# Nanobody variants against a DUF302 domain-containing protein

The starting design was a 120-residue nanobody (VHH) that could not be placed reliably on its target, a DUF302 domain-containing protein (possibly a single domain of it). None of these binders was made or assayed; all structures and binding effects are predictions.

Target sequence: MEALDLLKRFDDLIKSIEIIEYNEEERVSKLKIRVLLFDNSILWVREVKIREKLIAYSYYWLRSNGKIIIGWDNAPHHREISTFPHHKHVGKNIEPSHETNLEDVLEFIHSFYFE

Starting design: EVQLVESGGGLVQPGGSLTLSCAASGSIVDIPWMAWYRQAPGKKRELVAEIKGDVTKNYMDSVKGRFTISRDNAKNSVYLQMNSLRAEDTAVYYCAAKGLNSRREPEEHWGQGTLVTVSS

Modelled complex:
């Protein structure tokens, strides 16, 4: 599973990985992972792929109390944003964002703490 | 604009204790990293203690076992409990933070410092 291989490359960030959901039917795969980071923050990883192509994603970085630090997704419920459907959540705010993948998210978090 | 304000410095005898506080205010979304630095007269500023997230703490060797860093997320504050103080701990102590602004950009902030004097 590509996401797990990627997470292994960032093992200095990660305390544990919990696969909450993995389903594959008719070339559609759905993945939901809870990643506990070394600082007790949480990264929620959700991906939907059709024929190995990532079509929907949601990556939410939370504090231990559940408050959103940053969320990145391409959900189509923020049509007013110039990068629709791609957007990010910063605290309570919605911000325009370019297309993001899990590696970009892990690199952002890693550089924040280690660079 | 984010501001860091230190407090709790003062004059204390060797062996004594102080608690430093640093409160962050302004338009900051979150502060994943906070730290204490110190600078003694004629010396370079050095990292004393840091906290990453809620639980990951690191200390310089000379303060391990004597100093404790902690934070209160509800108040956006970080603390440095300093016990068994020595003359060599005399310095201006600075709070530092890496936060996320409203545009998701990392920003580093520094306080103005609070003086700690350990005098026999």
């Amino acid at each position: 599973m590509e996401a797990l291989d990627l997470l292994k490359r960032f093992d200095d960030l990660i305390k544990s990985i919990e696969i909450i959901e993995y389903n594959e039917e008719e070339r559609v795969s759905k993945l939901k992972i809870r990643v506990l980071l070394f600082d007790n923050s949480i990264l929620w990883v959700r991906e939907v792929k059709i024929r190995e192509k990532l079509i929907a994603y949601s990556y939410y970085w939370l504090r231990s109390n559940g408050k959103i630090i940053i969320g990145w997704d391409n959900a189509p419920h923020h049509r007013e944003i110039s990068t629709f459907p791609h957007h990010k959540h910063v605290g309570k705010n919605i911000e325009p964002s370019h297309e993001t993948n899990l590696e970009d998210v892990l690199e952002f978090i890693h550089s924040f703490y280690f660079e | 604009e984010v501001q860091l304000v230190e407090s709790g410095g003062g004059l204390v005898q060797p062996g004594g204790s102080l608690t430093l506080s640093c409160a962050a205010s302004g338009s900051i979304v979150d502060i994943p990293w906070m730290a204490w630095y110190r600078q003694a007269p004629g010396k370079k500023r050095e990292l004393v203690a840091e906290i990453k997230g809620d639980v990951t703490k690191n200390y310089m060797d000379s303060v391990k076992g004597r100093f404790t860093i902690s934070r209160d997320n509800a108040k956006n504050s970080v603390y440095l409990q300093m016990n068994s103080l020595r003359a060599e701990d005399t310095a201006v102590y600075y709070c530092a933070a890496k936060g996320l602004n409203s545009r998701r950009e990392p920003e580093e902030h520094w306080g103005q410092g609070t003086l700690v004097t350990v005098s026999s």

Numbering is sequential along each chain and follows no antibody scheme. Residues belong to the binder unless identified as the target's. Each step altered the baseline, meaning the best design so far.

## 1. V29I+N101D+R103M

The V29I+N101D+R103M variant altered one CDR1 and two CDR3 residues, whose contacts in the start were unknown. It was predicted to be the weaker binder and was dropped. Its placement was also uncertain, so no contacts explained the result.

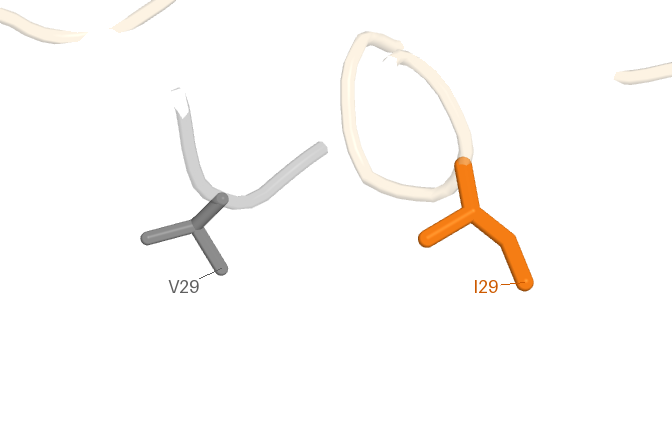
V29I, with the old side chain gray and the new one orange; target residues, blue in close-ups, are too distant to appear. These views use one predicted model apiece and draw its polar contacts as dashes; a bond that most other predictions lack is treated as absent in the text.

## 2. D54E

D54E lengthened Asp54 in CDR2, which had no assignable contacts, by one methylene. With it in place, the binder was predicted to far outperform the baseline, and replaced it. The complex now had a defined arrangement: Glu54 lay against target Arg63 and hydrogen-bonded to the side chain and backbone of target Ser64. Since the charge was unchanged, extra reach was the likely benefit.

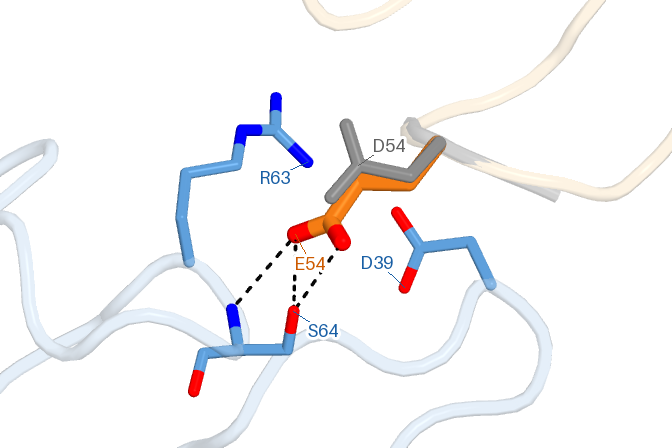
D54E beside target Asp39, Arg63 and Ser64.

## 3. I31F+E54D+R104G

Before these changes, Ile31 grazed target Arg63, Glu54 held target Arg63 and Ser64, and Arg104 contacted target Ile70 and Gly71. Carrying I31F+E54D+R104G, the binder was expected to be far weaker, and was discarded. It could no longer be placed reliably. Shortening residue 54 plausibly contributed, but this step did not separate the changes.

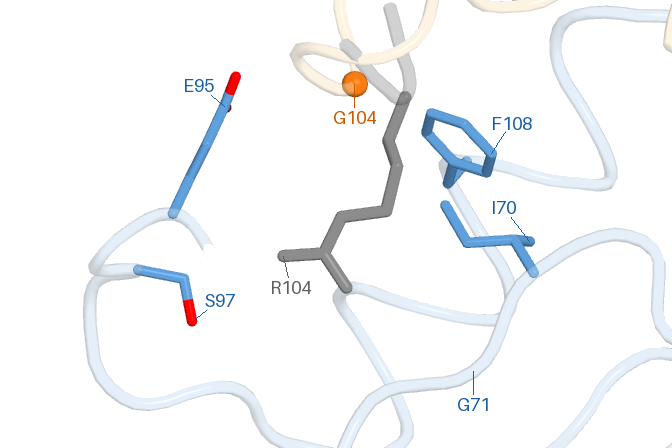
R104G overlaid on the earlier pose, near target Ile70, Gly71 and Phe108.

## 4. S27H+P32N+L100I

Ser27 had no consistent partner, Pro32 rested on target Trp61, Phe112 and Tyr113, and Leu100 on target Ile70, Phe108 and Phe112. The S27H+P32N+L100I variant was computed to bind more weakly, so the baseline stood.

His27 made no lasting contact, and Ile100 kept leucine's partners. Asn32 hydrogen-bonded to target Arg63 but retained only target Phe112 of the three aromatics. New hydrogen bonds, including others from Ile31 and Lys98, apparently did not repay the lost nonpolar packing.

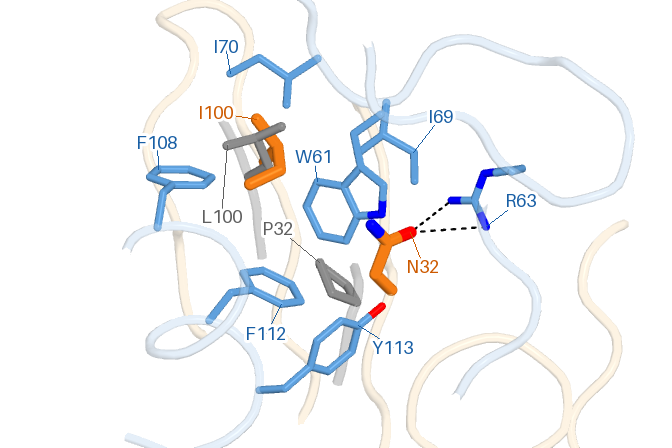
P32N and L100I among target Trp61, Arg63, Ile70, Phe108, Phe112 and Tyr113.

## 5. I31F

I31F alone replaced a residue that only brushed target Arg63. With it in place, the binder fell far below the baseline in predicted binding and was set aside. No dependable placement remained, so this change could have sufficed for the loss in step 3. Such a faint contact did not explain the effect; perhaps the bulky ring distorted CDR1.

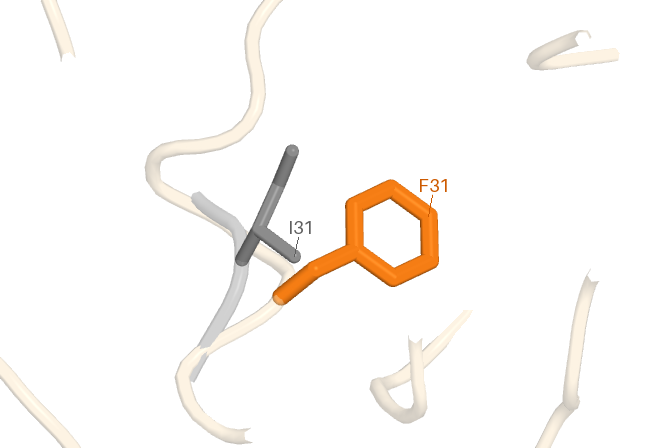
I31F overlaid on the earlier pose, with no target residue near enough to draw.

## 6. S27I+E54Q+L100F

Ser27 lacked a steady partner, Glu54 bonded to target Ser64, and Leu100 sat against target Ile70, Phe108 and Phe112. Carrying S27I+E54Q+L100F, the binder was modelled as far weaker and was not kept. Its position became uncertain. Removing the negative charge near target Arg63, or crowding the leucine's site, could have been responsible.

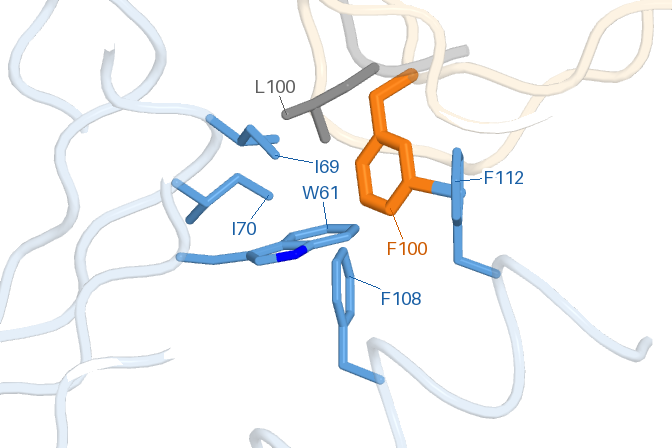
L100F near target Trp61, Ile70, Phe108 and Phe112.

## 7. I28D+V55I+R104G

Ile28 had no stable contact, and Val55 lay on target Asp39 and Asn40. Arg104 leaned on target Ile70 and hydrogen-bonded to the backbone of target Gly71. The I28D+V55I+R104G variant was predicted to be much the stronger binder and became the baseline.

Asp28 grazed target Lys67, and Ile55 kept valine's partners. Gly104 touched the surface only lightly, but new hydrogen bonds joined the Arg103 backbone to target Lys88, and Lys98 to the backbone of target Phe112. Asp30 also settled against target Arg63. Glycine may have let CDR3 seat better, although no change was isolated.

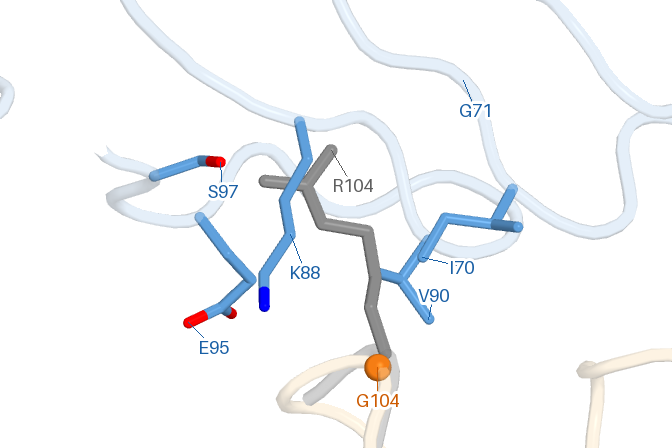
R104G near target Ile70, Gly71, Lys88 and Val90.

## 8. I31E+G53D+S102F

The three replaced residues made only faint contacts: Ile31 with target Arg63, Gly53 with target Asp39, Arg63 and Tyr113, and Ser102 with target Val90, Asn93 and Glu95. With I31E+G53D+S102F in place, the binder was predicted to underperform the baseline, which stayed.

Asp53 and Glu54 formed salt bridges with target Arg63, Asp53 also bonded to target Ser64, and Phe102 met target Asn93. Glu31 remained peripheral. However, Pro32 lost target Trp61 and Tyr113, and Lys52 lost its hydrogen bond to the latter's backbone. The polar gains seemingly came at the expense of the aromatic patch.

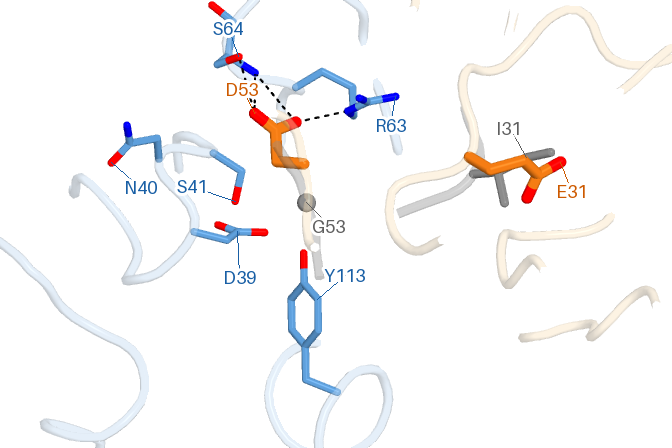
G53D and I31E near target Asp39, Arg63, Ser64 and Tyr113.

## 9. D30Q+P32L+S102V

Asp30 had a salt bridge with target Arg63, Pro32 covered target Trp61, Phe112 and Tyr113, and Ser102 skimmed target Val90, Asn93 and Glu95. Carrying D30Q+P32L+S102V, the binder was expected to be stronger, and all three changes went forward.

Gln30 hydrogen-bonded to target Arg63 and the backbone of target Ile69. Leu32 packed against target Trp61, Ile69 and Phe112, while Val102 stayed marginal. Reaching target Ile69 from two positions may have outweighed losing the salt bridge and a backbone hydrogen bond between Glu54 and target Asp39.

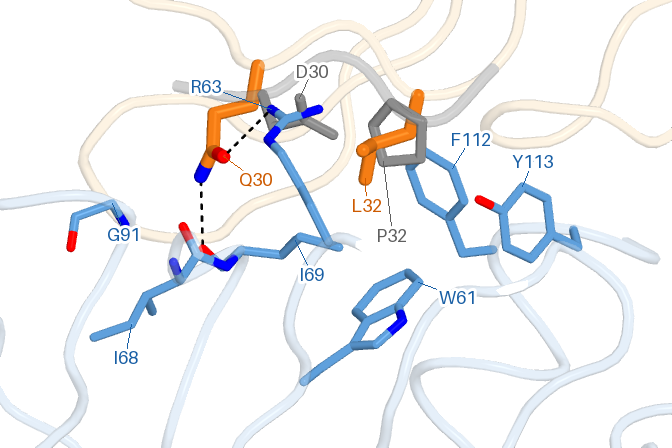
P32L and D30Q beside target Trp61, Arg63, Ile69 and Phe112.

## 10. Q30D+K52L+T56V

Gln30 linked target Arg63 and Ile69, while Lys52 and Thr56 hydrogen-bonded to the backbones of target Tyr113 and Phe38, respectively. The Q30D+K52L+T56V variant was computed to be the weaker binder and was dropped. Asp30 regained its salt bridge, and Leu52 and Val56 preserved the packing. All three hydrogen bonds to the target's backbone disappeared, however, which likely explained the decline.

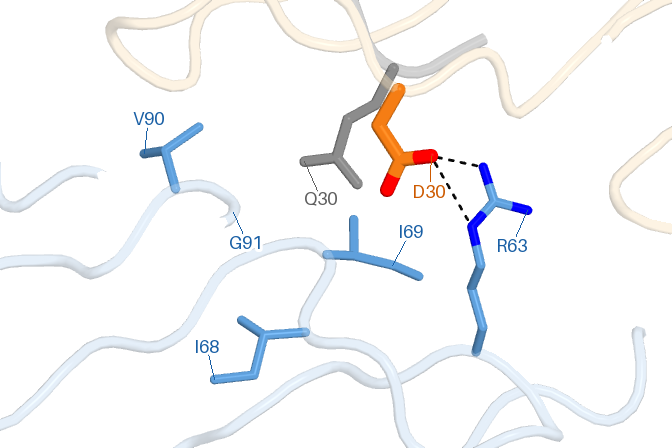
Q30D near target Arg63, Ile68 and Ile69.

## 11. I31Y+I55L+G104N

Ile31 brushed target Arg63, Ile55 rested on target Asp39 and Asn40, and Gly104 skimmed target Ile70, Val90 and Phe108. With I31Y+I55L+G104N in place, predicted binding fell far short of the baseline, which was retained. No reliable arrangement emerged. An aromatic at position 31 echoed step 5, though the other changes may also have hurt.

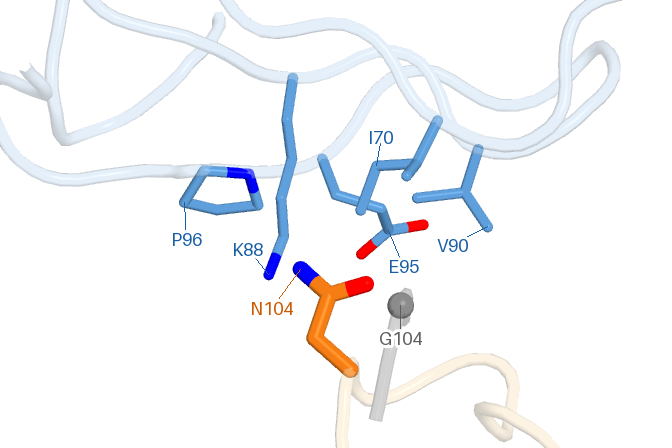
G104N overlaid on the earlier pose, near target Ile70, Lys88 and Val90.

## 12. W33Y+I55R+K98D

Trp33 lightly touched target Phe112 and Tyr113, Ile55 met target Asp39 and Asn40, and Lys98 bonded to the backbone of target Phe112. Carrying W33Y+I55R+K98D, the binder was modelled as far weaker and was discarded. Its contacts could not be assigned. One possible cause was that aspartate cannot donate lysine's hydrogen bond.

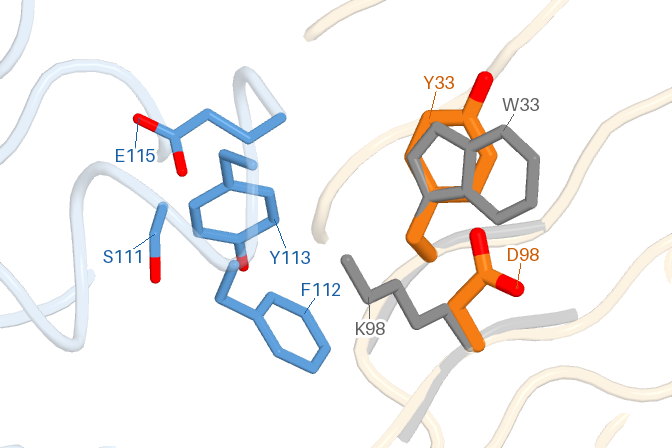
K98D and W33Y overlaid on the earlier pose, near target Phe112, Tyr113 and Glu115.

## 13. Q30D+L32P+T56V

Gln30 and Thr56 bonded to the backbones of target Ile69 and Phe38, and Leu32 lay on target Trp61, Ile69 and Phe112. The Q30D+L32P+T56V variant was predicted to bind far more weakly and was not kept.

Both backbone bonds vanished again, and Pro32 reached only target Phe112 and Tyr113. The drop exceeded that of step 10, which shared two of the changes, suggesting that leucine's packing at position 32 mattered.

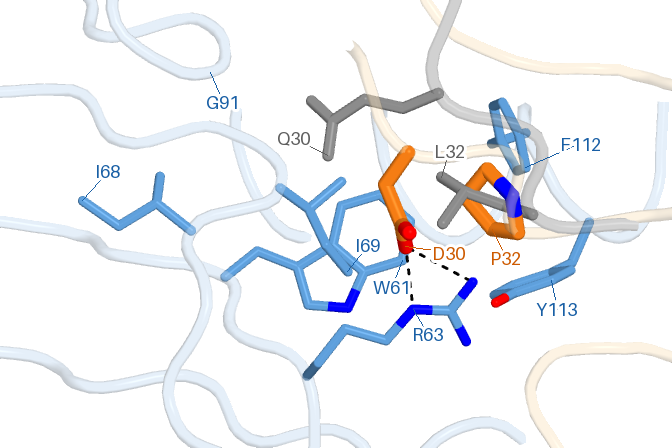
L32P and Q30D near target Trp61, Arg63, Ile69, Phe112 and Tyr113.

## 14. G53I+G99I+R103K

Gly53 grazed target Asp39 and Tyr113, Gly99 grazed target Phe112, and the Arg103 backbone bonded to target Lys88. With G53I+G99I+R103K in place, the binder was computed to trail far behind the baseline, which stood.

Positions 99 and 103 kept their contacts, and Ile53 reached target Trp61 and Tyr113. Although Glu54 and Lys98 gained contacts, Lys52 left target Phe38, and Ile55 left target Asp39 and Asn40. Added bulk may have displaced CDR2.

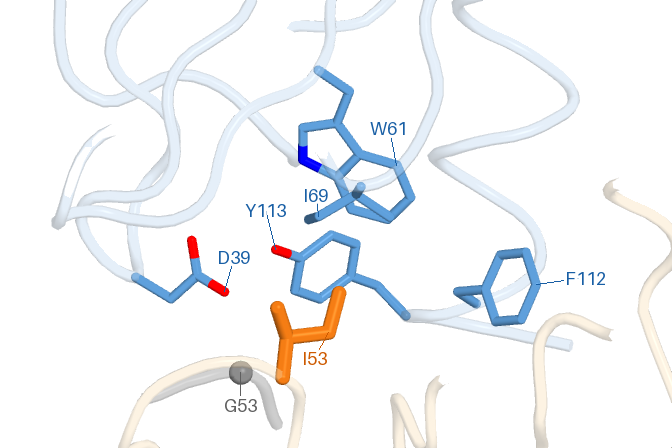
G53I near target Asp39, Trp61 and Tyr113.

## 15. V102S

Val102 only skimmed target Val90, Asn93 and Glu95. Carrying V102S, the binder was expected to be about as strong as the baseline, so valine stayed. Serine made the same faint contacts, and Trp33 settled against target Tyr113. The gain in step 9 therefore probably came from D30Q, P32L or both.

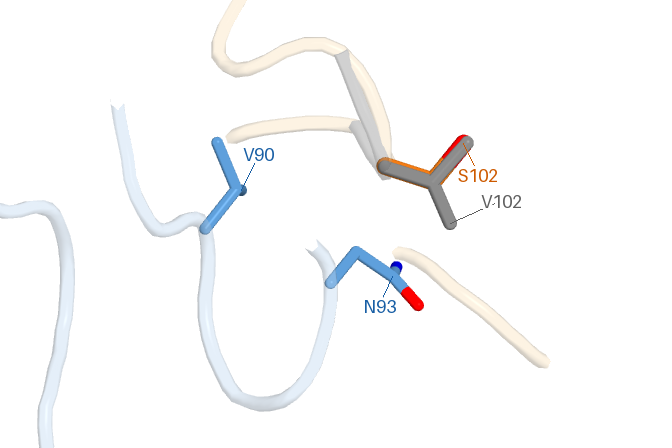
V102S beside target Val90 and Asn93.

## 16. E54N+I55Y+V102Q

Glu54 hydrogen-bonded to target Ser64, Ile55 lay on target Asp39 and Asn40, and Val102 sat at the interface's edge. The E54N+I55Y+V102Q variant was predicted to be the weaker binder and was dropped. Asn54 found no steady partner, Tyr55 merely brushed target Asn40, and Gln102 stayed peripheral. A looser CDR2 was the likely cause.

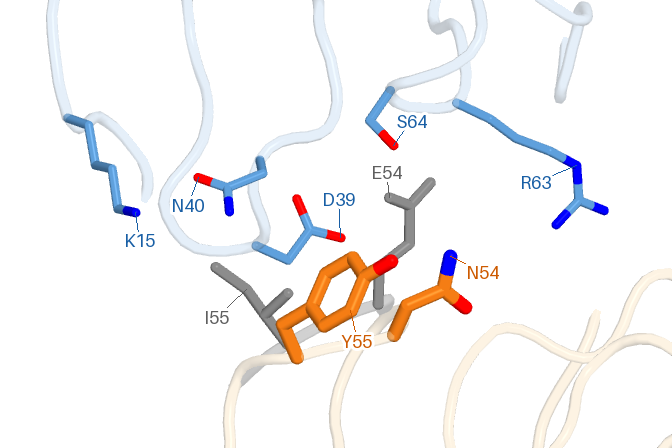
I55Y and E54N near target Asp39, Asn40, Arg63 and Ser64.

## The best design and what the target wants

The best design came from step 9 and was predicted to bind far better than the start, with a confidently modelled interface. It carried I28D+D30Q+P32L+D54E+V55I+S102V+R104G.

Final sequence: EVQLVESGGGLVQPGGSLTLSCAASGSDVQILWMAWYRQAPGKKRELVAEIKGEITKNYMDSVKGRFTISRDNAKNSVYLQMNSLRAEDTAVYYCAAKGLNVRGEPEEHWGQGTLVTVSS

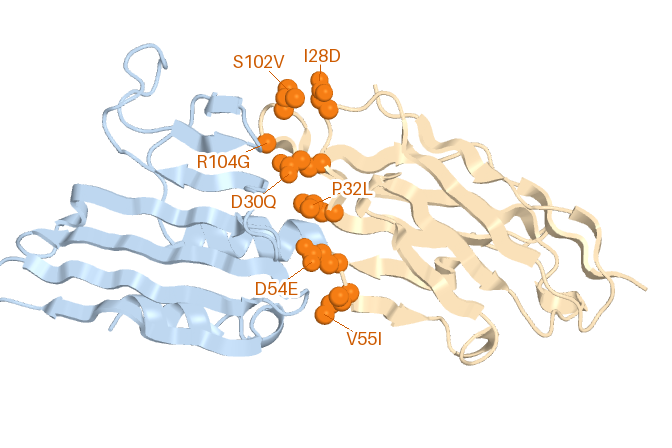
The whole final complex, with the target pale blue, the binder pale orange and side chains that differ from the start as orange spheres.

The predictions favored aliphatic side chains over the target's hydrophobic patch of Trp61, Ile69, Ile70, Phe108 and Phe112, supplied by the binder's Leu32 and Leu100 alongside Pro106. Around that patch, they favored side chains able to hydrogen-bond to the target's backbone: Gln30, Lys52, Thr56 and Lys98. CDR2 did best with a glutamate at 54, long enough to reach target Ser64, and a branched aliphatic at 55 against target Asp39 and Asn40. Glycine suited positions 53 and 104, while 102 accepted serine or valine.

The clearest things to avoid were an aromatic at 31 and the shorter aspartate at 54. Combined changes also argued against bulk at 53, nonpolar replacements for the hydrogen-bonding residues, and salt bridges to target Arg63 gained at the cost of packing or backbone bonds.